# Sequence variation in an antibody Fv modelled against TonB

The binder covered a patch of β-strands and adjoining loops on the energy transducer TonB from a Rhodothermaceae bacterium. This surface mixed hydrophobic side chains with charged and polar groups and exposed backbone.

Target sequence: MTRVLLLFSILVGTSACSTPQTIVSTTNDSEVLEGDELRDKMPELIGGIGGLQRHVNPRVCPYDGRVIVIFVVDENGNVTEPRVQQSLGDGCDQEAIRVMTEHAKFIPGQQHGRPIQVTMTLPIIFKKR

Starting Fv: VH: QVQLVQSGAEVKKPGASVKVSCKAFGYDFDFDVIHWVRQAPGQGLEWVGWINPGSGKTNYAQKFQGRVTMTRDTSISTAYMELSRLRSDDTAVYYCARTEDDGIHLDIWGQGTMVTVSS VL: DIQMTQSPSSVSASVGDRVTIACRASESVRRFLNWYQQRPGKAPQLLIYAASNLQSGVPSRFSGSGSGTDFTLTINSLQPEDFATYYCQQIGQSDGTFGGGTKLEIK

Computed backbone of the complex, before any changes:
């Protein structure tokens, strides 16, 4: 149904963090590309898109389809400035904004291990039954 | 294999209307927004508008407001763009394209439909 | 509608060169800026989405950067198949406007 595949699960950096951090060495594991510092981690939706979708009330939307919401994930992982980028129609759009505002929580994005603000989009899916 | 297949080339006189079709294959048509983009000979890409097939909701570029109508028939997974009161500067290739599931990029494009407007 | 200004309108380069193409939006589109490649007689093909993400199957010699109003497409080590026209497109608002294009020609 939904293929919000690449939004956030790719940035599971915890597997790289399984290496012991107590070793401070001069190893040449510095093959980190210059771009990695600029693209460290994207925000990750806590509970995944399926968890968020459970909060959608399909009864307020008479259509099958999706609304694309654009928003900011702040340094604390909270959604701010949500708005509709691609409208499905009245009730649907309002419900999509409500779900993002009330139920979406993120692990914040990071640059050089520090939380940063990131602007993102997500689809909110409406499907009867 | 996901694809968009457009109707064939059209030749029209000034003042007429044209309706271009765009049939979707290999995915759930209702969920991916369809954009229409045109390109006059030797010119750049020009956004015409989009339609959300789930509701039929549309958004048109200001330049085309009042002359363009985008519709769809979900039973045959087909989007349409109709442009009225044609002029010679409407001569262009008209493309349909869909957004990917993140809603931000046009990943699949139709082959294009040449519309020629000449007296 | 947001206006997109793309520069240069054309560039001549040789195989192996590094080329940089710029795109400027009339107001902030945050990072919602896509890049497309179009070969003569073909539909455009997506290269970069959301300013810096490579589309699946696109060679790593392509890269994008920028946010807000100013964006750059960079092609490292040009190949013969890279001679085409390149377009930026913004989708940071409800419209989807394109830049005027940059034609990349072989020197």
């Amino acid at each position: 149904m939904t293929r919000v595949l690449l939004l956030f699960s790719i940035l599971v950096g915890t597997s790289a963090c399984s290496t012991p951090q107590t070793i401070v060495s001069t190893t040449n594991d510095s093959e980190v590309l210059e771009g990695d510092e600029l693209r460290d981690k994207m925000p990750e939706l806590i509970g995944g898109i399926g968890g968020l979708q459970r909060h959608v009330n399909p009864r307020v939307c008479p259509y099958d389809g999706r609304v694309i919401v654009i928003f900011v994930v702040d340094e604390n992982g909270n959604v701010t400035e949500p708005r509709v980028q691609q409208s499905l129609g009245d009730g649907c759009d309002q419900e999509a904004i409500r779900v993002m505002t009330e139920h979406a929580k993120f692990i914040p994005g990071q640059q050089h291990g520090r939380p940063i603000q990131v602007t993102m989009t997500l689809p909110i899916i409406f499907k009867k039954r | 294999q996901v694809q968009l297949v457009q109707s064939g080339a059209e030749v029209k006189k000034p003042g007429a209307s044209v309706k271009v079709s765009c049939k979707a294959f290999g995915y759930d048509f209702d969920f991916d927004v369809i954009h229409w983009v045109r390109q006059a000979p030797g010119q750049g890409l020009e956004w015409v508008g989009w339609i959300n097939p789930g509701s039929g909701k549309t958004n048109y570029a200001q330049k085309f407001q009042g002359r363009v109508t985008m519709t769809r028939d979900t039973s045959i997974s087909t989007a349409y763009m109709e442009l009225s009161r044609l002029r010679s500067d409407d001569t262009a290739v008209y493309y349909c394209a869909r957004t990917e599931d993140d809603g931000i990029h046009l990943d699949i494009w139709g082959q294009g439909t040449m519309v020629t407007v000449s007296s | 509608d947001i206006q997109m200004t793309q520069s240069p309108s054309s560039v001549s380069a040789s195989v192996g060169d590094r080329v940089t193409i710029a795109c400027r939006a009339s107001e902030s589109v945050r990072r919602f800026l896509n890049w497309y490649q179009q070969r003569p007689g073909k539909a455009p093909q997506l290269l970069i989405y959301a300013a810096s993400n490579l589309q699946s199957g696109v060679p790593s010699r392509f890269s994008g950067s920028g946010s807000g109003t100013d964006f750059t497409l960079t092609i490292n080590s040009l190949q013969p198949e890279d001679f085409a026209t390149y377009y930026c497109q913004q989708i940071g608002q409800s419209d989807g406007t394109f830049g005027g294009g940059t034609k990349l020609e072989i020197k």

All structures and binding outcomes here were predicted from computed models of the interface, and none was measured. Binder residues carry the prefix H: (heavy chain) or L: (light chain), and target residues carry none. Numbering runs sequentially along each chain and follows no antibody scheme. Each variant was built on and compared with the reference, meaning the best design so far, initially the starting Fv.

## 1. Position H:98

Once R was changed to Y at position H:98, the binder was predicted to grip the target far more loosely than the reference did. The arginine, at the base of CDR-H3, had no stable target contact, yet the variant could not be placed reliably. The arginine may have supported the loop's shape, and it was retained.

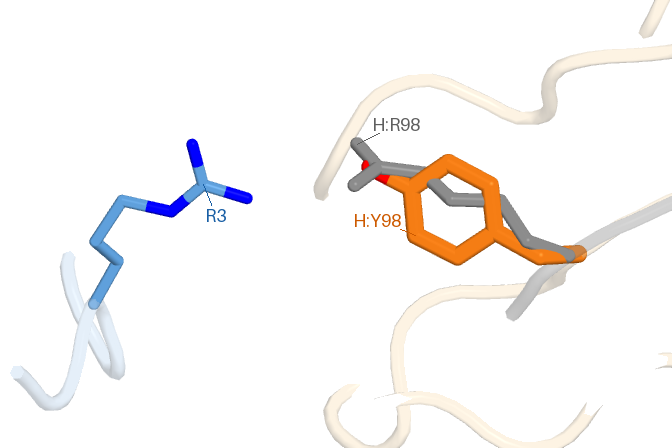
R to Y at position H:98, with the old side chain in gray, the new one in orange and target residue R3 in blue. Throughout, dashed lines are the polar contacts of just the one model drawn; the discussion ignores those that don't recur across predictions.

## 2. Positions H:55, H:100 and H:104

The variant combining S to Y at position H:55, E to N at H:100 and I to S at H:104 seemed, in the model, to bind far less strongly. In CDR-H2, H:S55 had rested against Y63 and L88 and hydrogen-bonded to the L88 backbone. In CDR-H3, H:E100 had only grazed R66, and H:I104 had brushed Q85 and T121. No dependable pose emerged, and the mutations were dropped with their separate effects unknown.

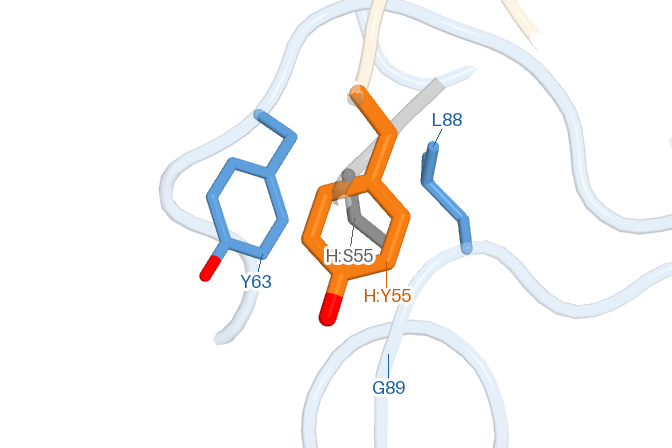
S to Y at position H:55, with target residues Y63, L88 and G89.

## 3. Position L:49

When Y to W was introduced at position L:49, predicted binding held about steady. Neither aromatic residue made a lasting target contact from this framework site. The pose shifted and H:D28 gained a salt bridge to K127, without evident net benefit, so the reference stood.

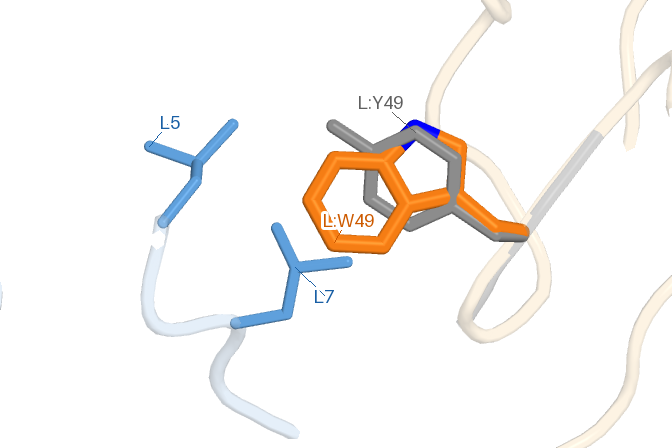
Y to W at position L:49, with target residues L5 and L7.

## 4. Position H:52

The predicted effect of N to L at position H:52 on affinity was strongly detrimental. This CDR-H2 asparagine had hydrogen-bonded to the backbones of R66 and S87 while lying against L88. Leucine is similar in size, but its side chain cannot form hydrogen bonds, which probably explained the lack of a credible pose. Asparagine was kept.

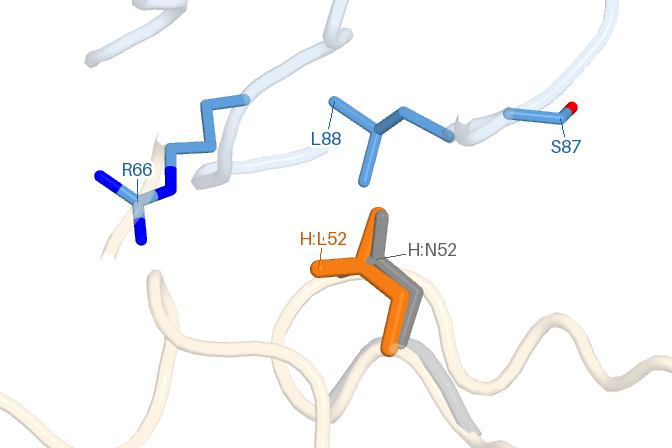
N to L at position H:52, with target residues R66, S87 and L88.

## 5. Position L:49

Against the target, Y to H at position L:49 made for a worse predicted binder, and tyrosine stayed. Contacts did not explain this, since tyrosine had no persistent ones and the variant's placement was uncertain. Given that tryptophan was tolerated, the site may have preferred a larger, more hydrophobic ring than histidine's.

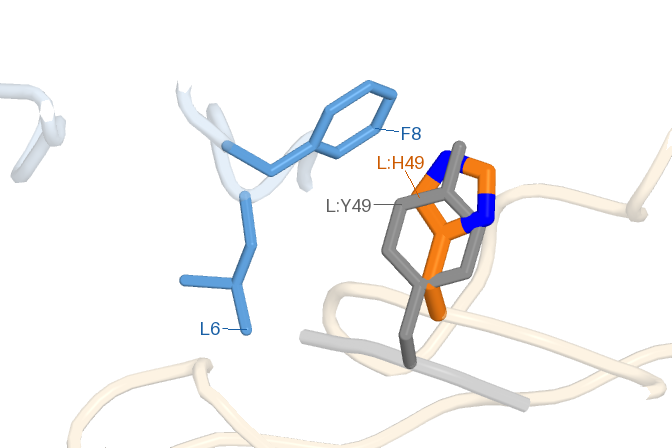
Y to H at position L:49, with target residues L6 and F8.

## 6. Positions H:31, H:52 and H:54

Once F to I at position H:31, N to D at H:52 and G to R at H:54 were made, the modelled grip was far looser. In CDR-H1, H:F31 had lain against D64, G65 and I125, while H:G54 had skimmed Y63 to G65 and L88. Aspartate lacks asparagine's side-chain hydrogen-bond donor, and arginine may have crowded the space beside glycine. Neither explanation was tested alone, and the variant, which had no reliable pose, was discarded.

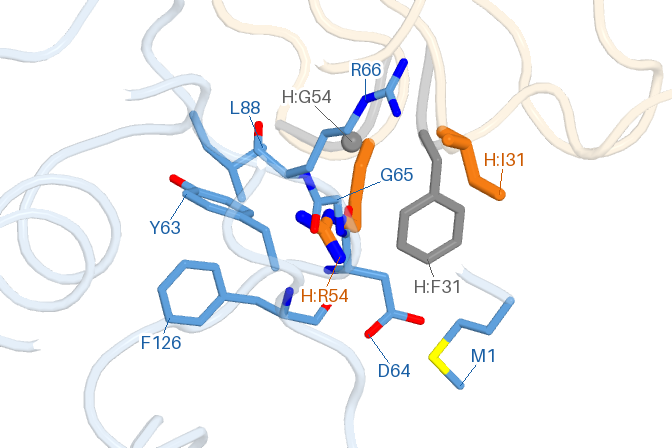
F to I at position H:31 and G to R at H:54, with target residues including Y63, D64, G65, R66 and L88.

## 7. Positions H:52, H:102 and L:30

With N to D at position H:52, D to R at H:102 and R to T at L:30, the Fv appeared by computation to bind far less strongly. The mutations put at risk the H:N52 hydrogen bonds, a bond from the H:D102 backbone to T121, and the salt bridge from L:R30 in CDR-L1 to E81. No trustworthy complex resulted, and none was kept. The outcome was consistent with a need for H:N52, although it did not isolate that residue.

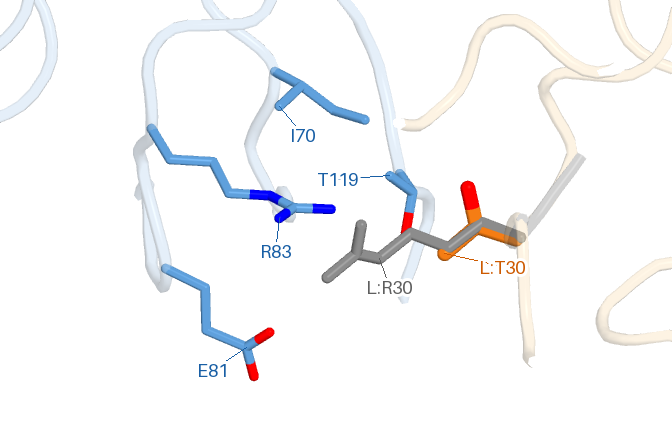
R to T at position L:30, with target residues I70, E81, R83 and T119.

## 8. Position H:35

Introducing H to S at position H:35 gave looser predicted binding. The CDR-H1 histidine had made only glancing contact with Q86, so direct contacts hardly explained the result or the uncertain pose. The smaller serine may have left neighbouring loops less well supported. The reference was unchanged.

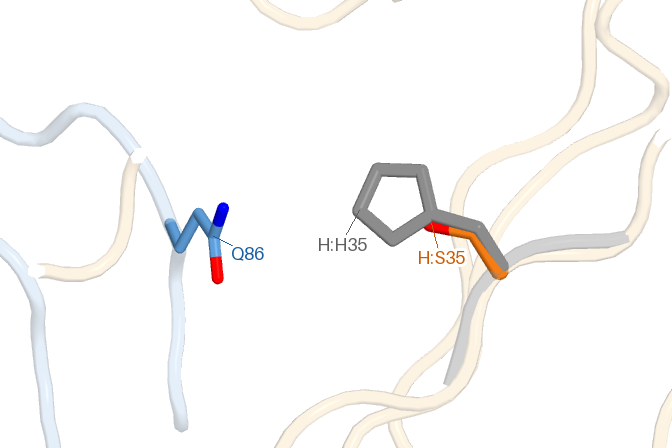
H to S at position H:35, with target residue Q86.

## 9. Positions H:55, L:30 and L:92

The joint effect of S to E at position H:55, R to Y at L:30 and G to L at L:92 on computed affinity was severely detrimental. Glutamate put a longer, charged side chain where serine had fitted against Y63 and L88. Tyrosine removed the charge that had paired with E81, and leucine added bulk in CDR-L3 near I70, R83 and Q85. The variant could not be positioned with confidence and was set aside, with no single cause identified.

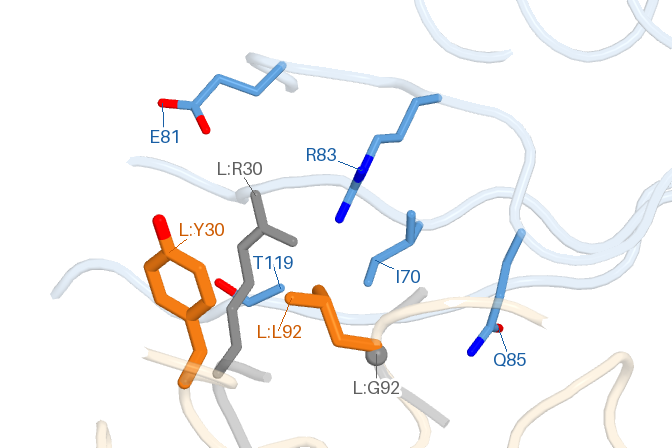
R to Y at position L:30 and G to L at L:92, with target residues I70, E81, R83, Q85 and T119.

## 10. Positions H:31, H:54 and H:100

Together, F to Q at position H:31, G to V at H:54 and E to Y at H:100 made for a far worse predicted binder. The aromatic ring beside I125 was lost, and larger side chains replaced residues that had only lightly met the target. Lost packing and crowding were both plausible, but no settled pose distinguished them. The reference was retained.

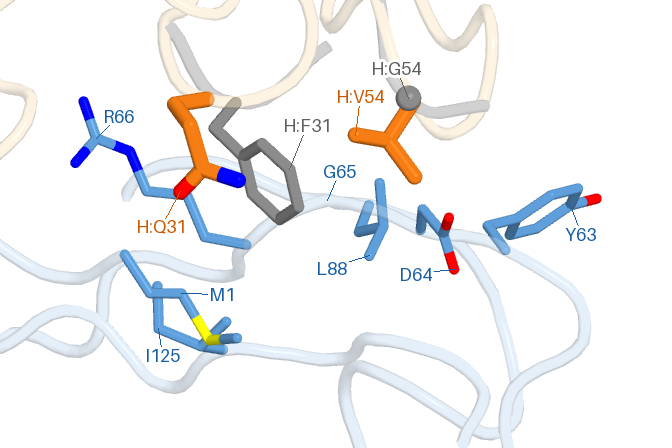
F to Q at position H:31 and G to V at H:54, with target residues including Y63, D64, G65, L88 and I125.

## 11. Positions H:55, L:31 and L:32

Once S to L at position H:55, R to L at L:31 and F to L at L:32 were made, the binder was expected to hold the target far more loosely. L:R31 had no regular target partner, whereas the L:F32 ring had spread across I70, T119, M120 and T121. Losing that broad contact or the small polar H:S55 could each have mattered. The variant lacked a convincing pose and was not carried forward.

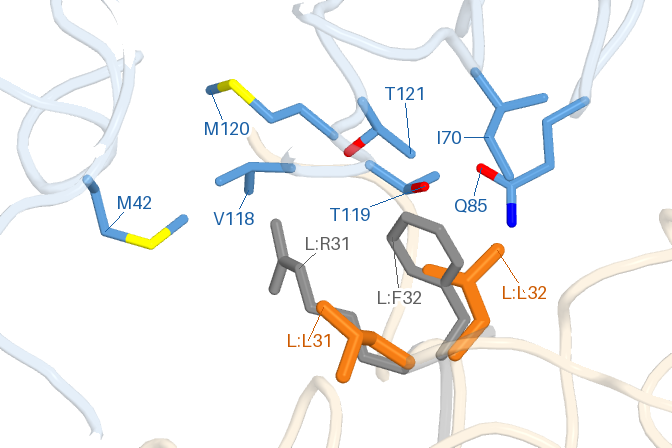
F to L at position L:32 and R to L at L:31, with target residues including I70, T119, M120 and T121.

## 12. Position L:30

The variant with R to Y at position L:30 alone seemed, in the model, to bind far more strongly, and it became the reference. Arginine had paired with E81 but also sat close to the positively charged R83. In a shifted pose, tyrosine lay against I70 and T119 and hydrogen-bonded to R83. Relief of repulsion and added packing probably outweighed the lost salt bridge. The same mutation had been present in variant 9, where its companions apparently masked the benefit.

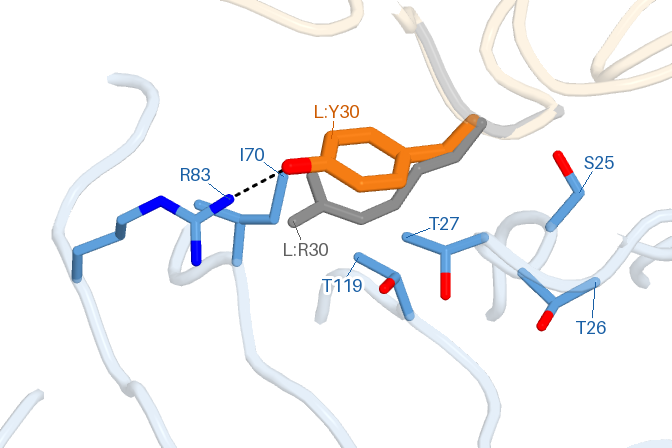
R to Y at position L:30, with target residues including I70, R83 and T119.

## 13. Positions H:32, L:30 and L:92

When D to N at position H:32, Y to R at L:30 and G to Y at L:92 were introduced, predicted binding tightened, and this variant became the reference. H:N32 only brushed R66, where aspartate had formed a salt bridge. The restored L:R30 rested on T119 and hydrogen-bonded to it. L:Y92 packed against I70, which glycine had scarcely reached, and bonded through its backbone to R83.

As the pose shifted, H:I104 settled against I68 and Q86, and the L:Q93 backbone bonded to Q85, while H:G103 lost its backbone bond to Q86. L:Y92 may have taken over the role of L:Y30, but no mutation could be credited individually.

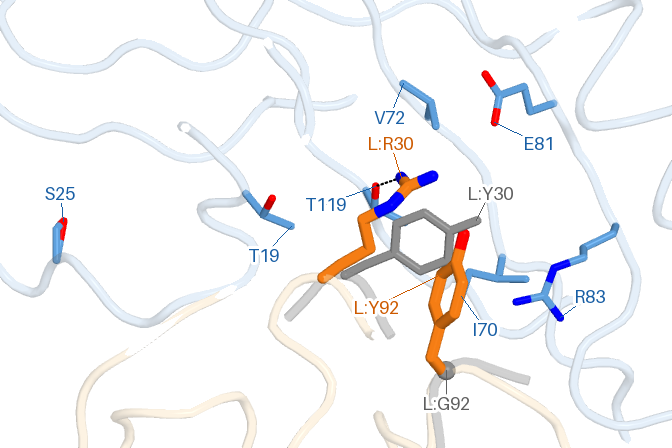
Y to R at position L:30 and G to Y at L:92, with target residues including I70, V72, E81, R83 and T119.

## 14. Position L:53

The expected effect of N to S at position L:53 on affinity was negligible. Although the pose moved, neither small polar residue engaged the target consistently from this CDR-L2 site. The mutation was not adopted.

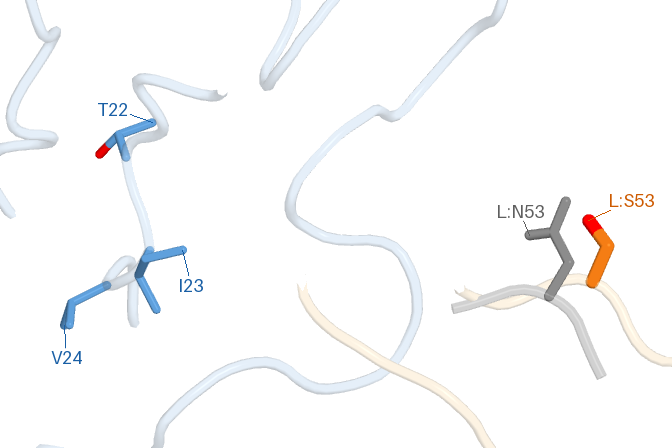
N to S at position L:53, with target residues T22, I23 and V24.

## 15. Position H:104

Against the target, I to W at position H:104 made for a far worse predicted binder, and isoleucine was kept. It had nestled against I68, Q85 and Q86, whereas tryptophan merely grazed the glutamines. The pose shifted, and the L:Q93 backbone bond to Q85 disappeared. The indole was probably too large for this site.

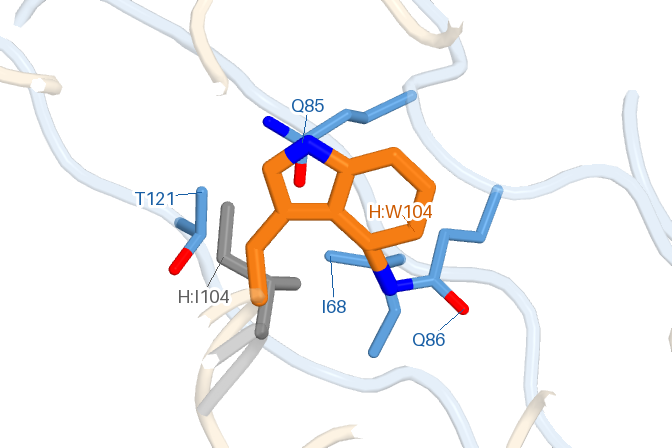
I to W at position H:104, with target residues I68, Q85, Q86 and T121.

## The best design and the preferences of the target

Variant 13 was the best design overall and was predicted to bind far more strongly than the starting Fv. Because L:30 had reverted, it differed from the start only by D to N at position H:32 and G to Y at L:92.

Final Fv: VH: QVQLVQSGAEVKKPGASVKVSCKAFGYDFDFNVIHWVRQAPGQGLEWVGWINPGSGKTNYAQKFQGRVTMTRDTSISTAYMELSRLRSDDTAVYYCARTEDDGIHLDIWGQGTMVTVSS VL: DIQMTQSPSSVSASVGDRVTIACRASESVRRFLNWYQQRPGKAPQLLIYAASNLQSGVPSRFSGSGSGTDFTLTINSLQPEDFATYYCQQIYQSDGTFGGGTKLEIK

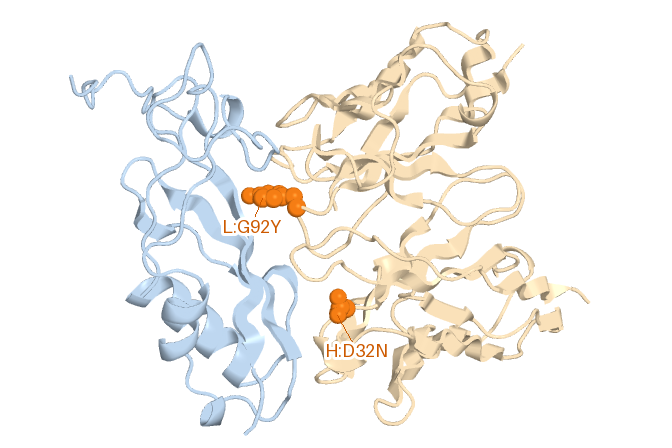
The whole final complex, with the target in pale blue, the binder in pale orange and side chains that differ from the start as orange spheres.

In this confidently modelled interface, the heavy chain engaged R66 through H:T99 and the backbones of H:F31, H:E100 and H:D101. The predictions most clearly favored asparagine at H:52, to bond with the target backbone, and isoleucine over a bulky ring at H:104. They were also consistent with keeping an aromatic H:31, a glycine at H:54 and a small polar H:55, although these were changed only in combination.

On the light chain, the predictions favored a tyrosine reaching I70 and R83 from either L:30 or L:92, alongside the L:F32 ring over T119 to T121 and CDR-L3 backbone bonds to Q85. Packing and hydrogen bonds appeared to matter more than salt bridges. The models argued against positive charge close to R83, leucine at H:52 and tryptophan at H:104. They also favored keeping H:R98, H:H35 and a large aromatic residue at L:49, despite their having little or no contact with the target.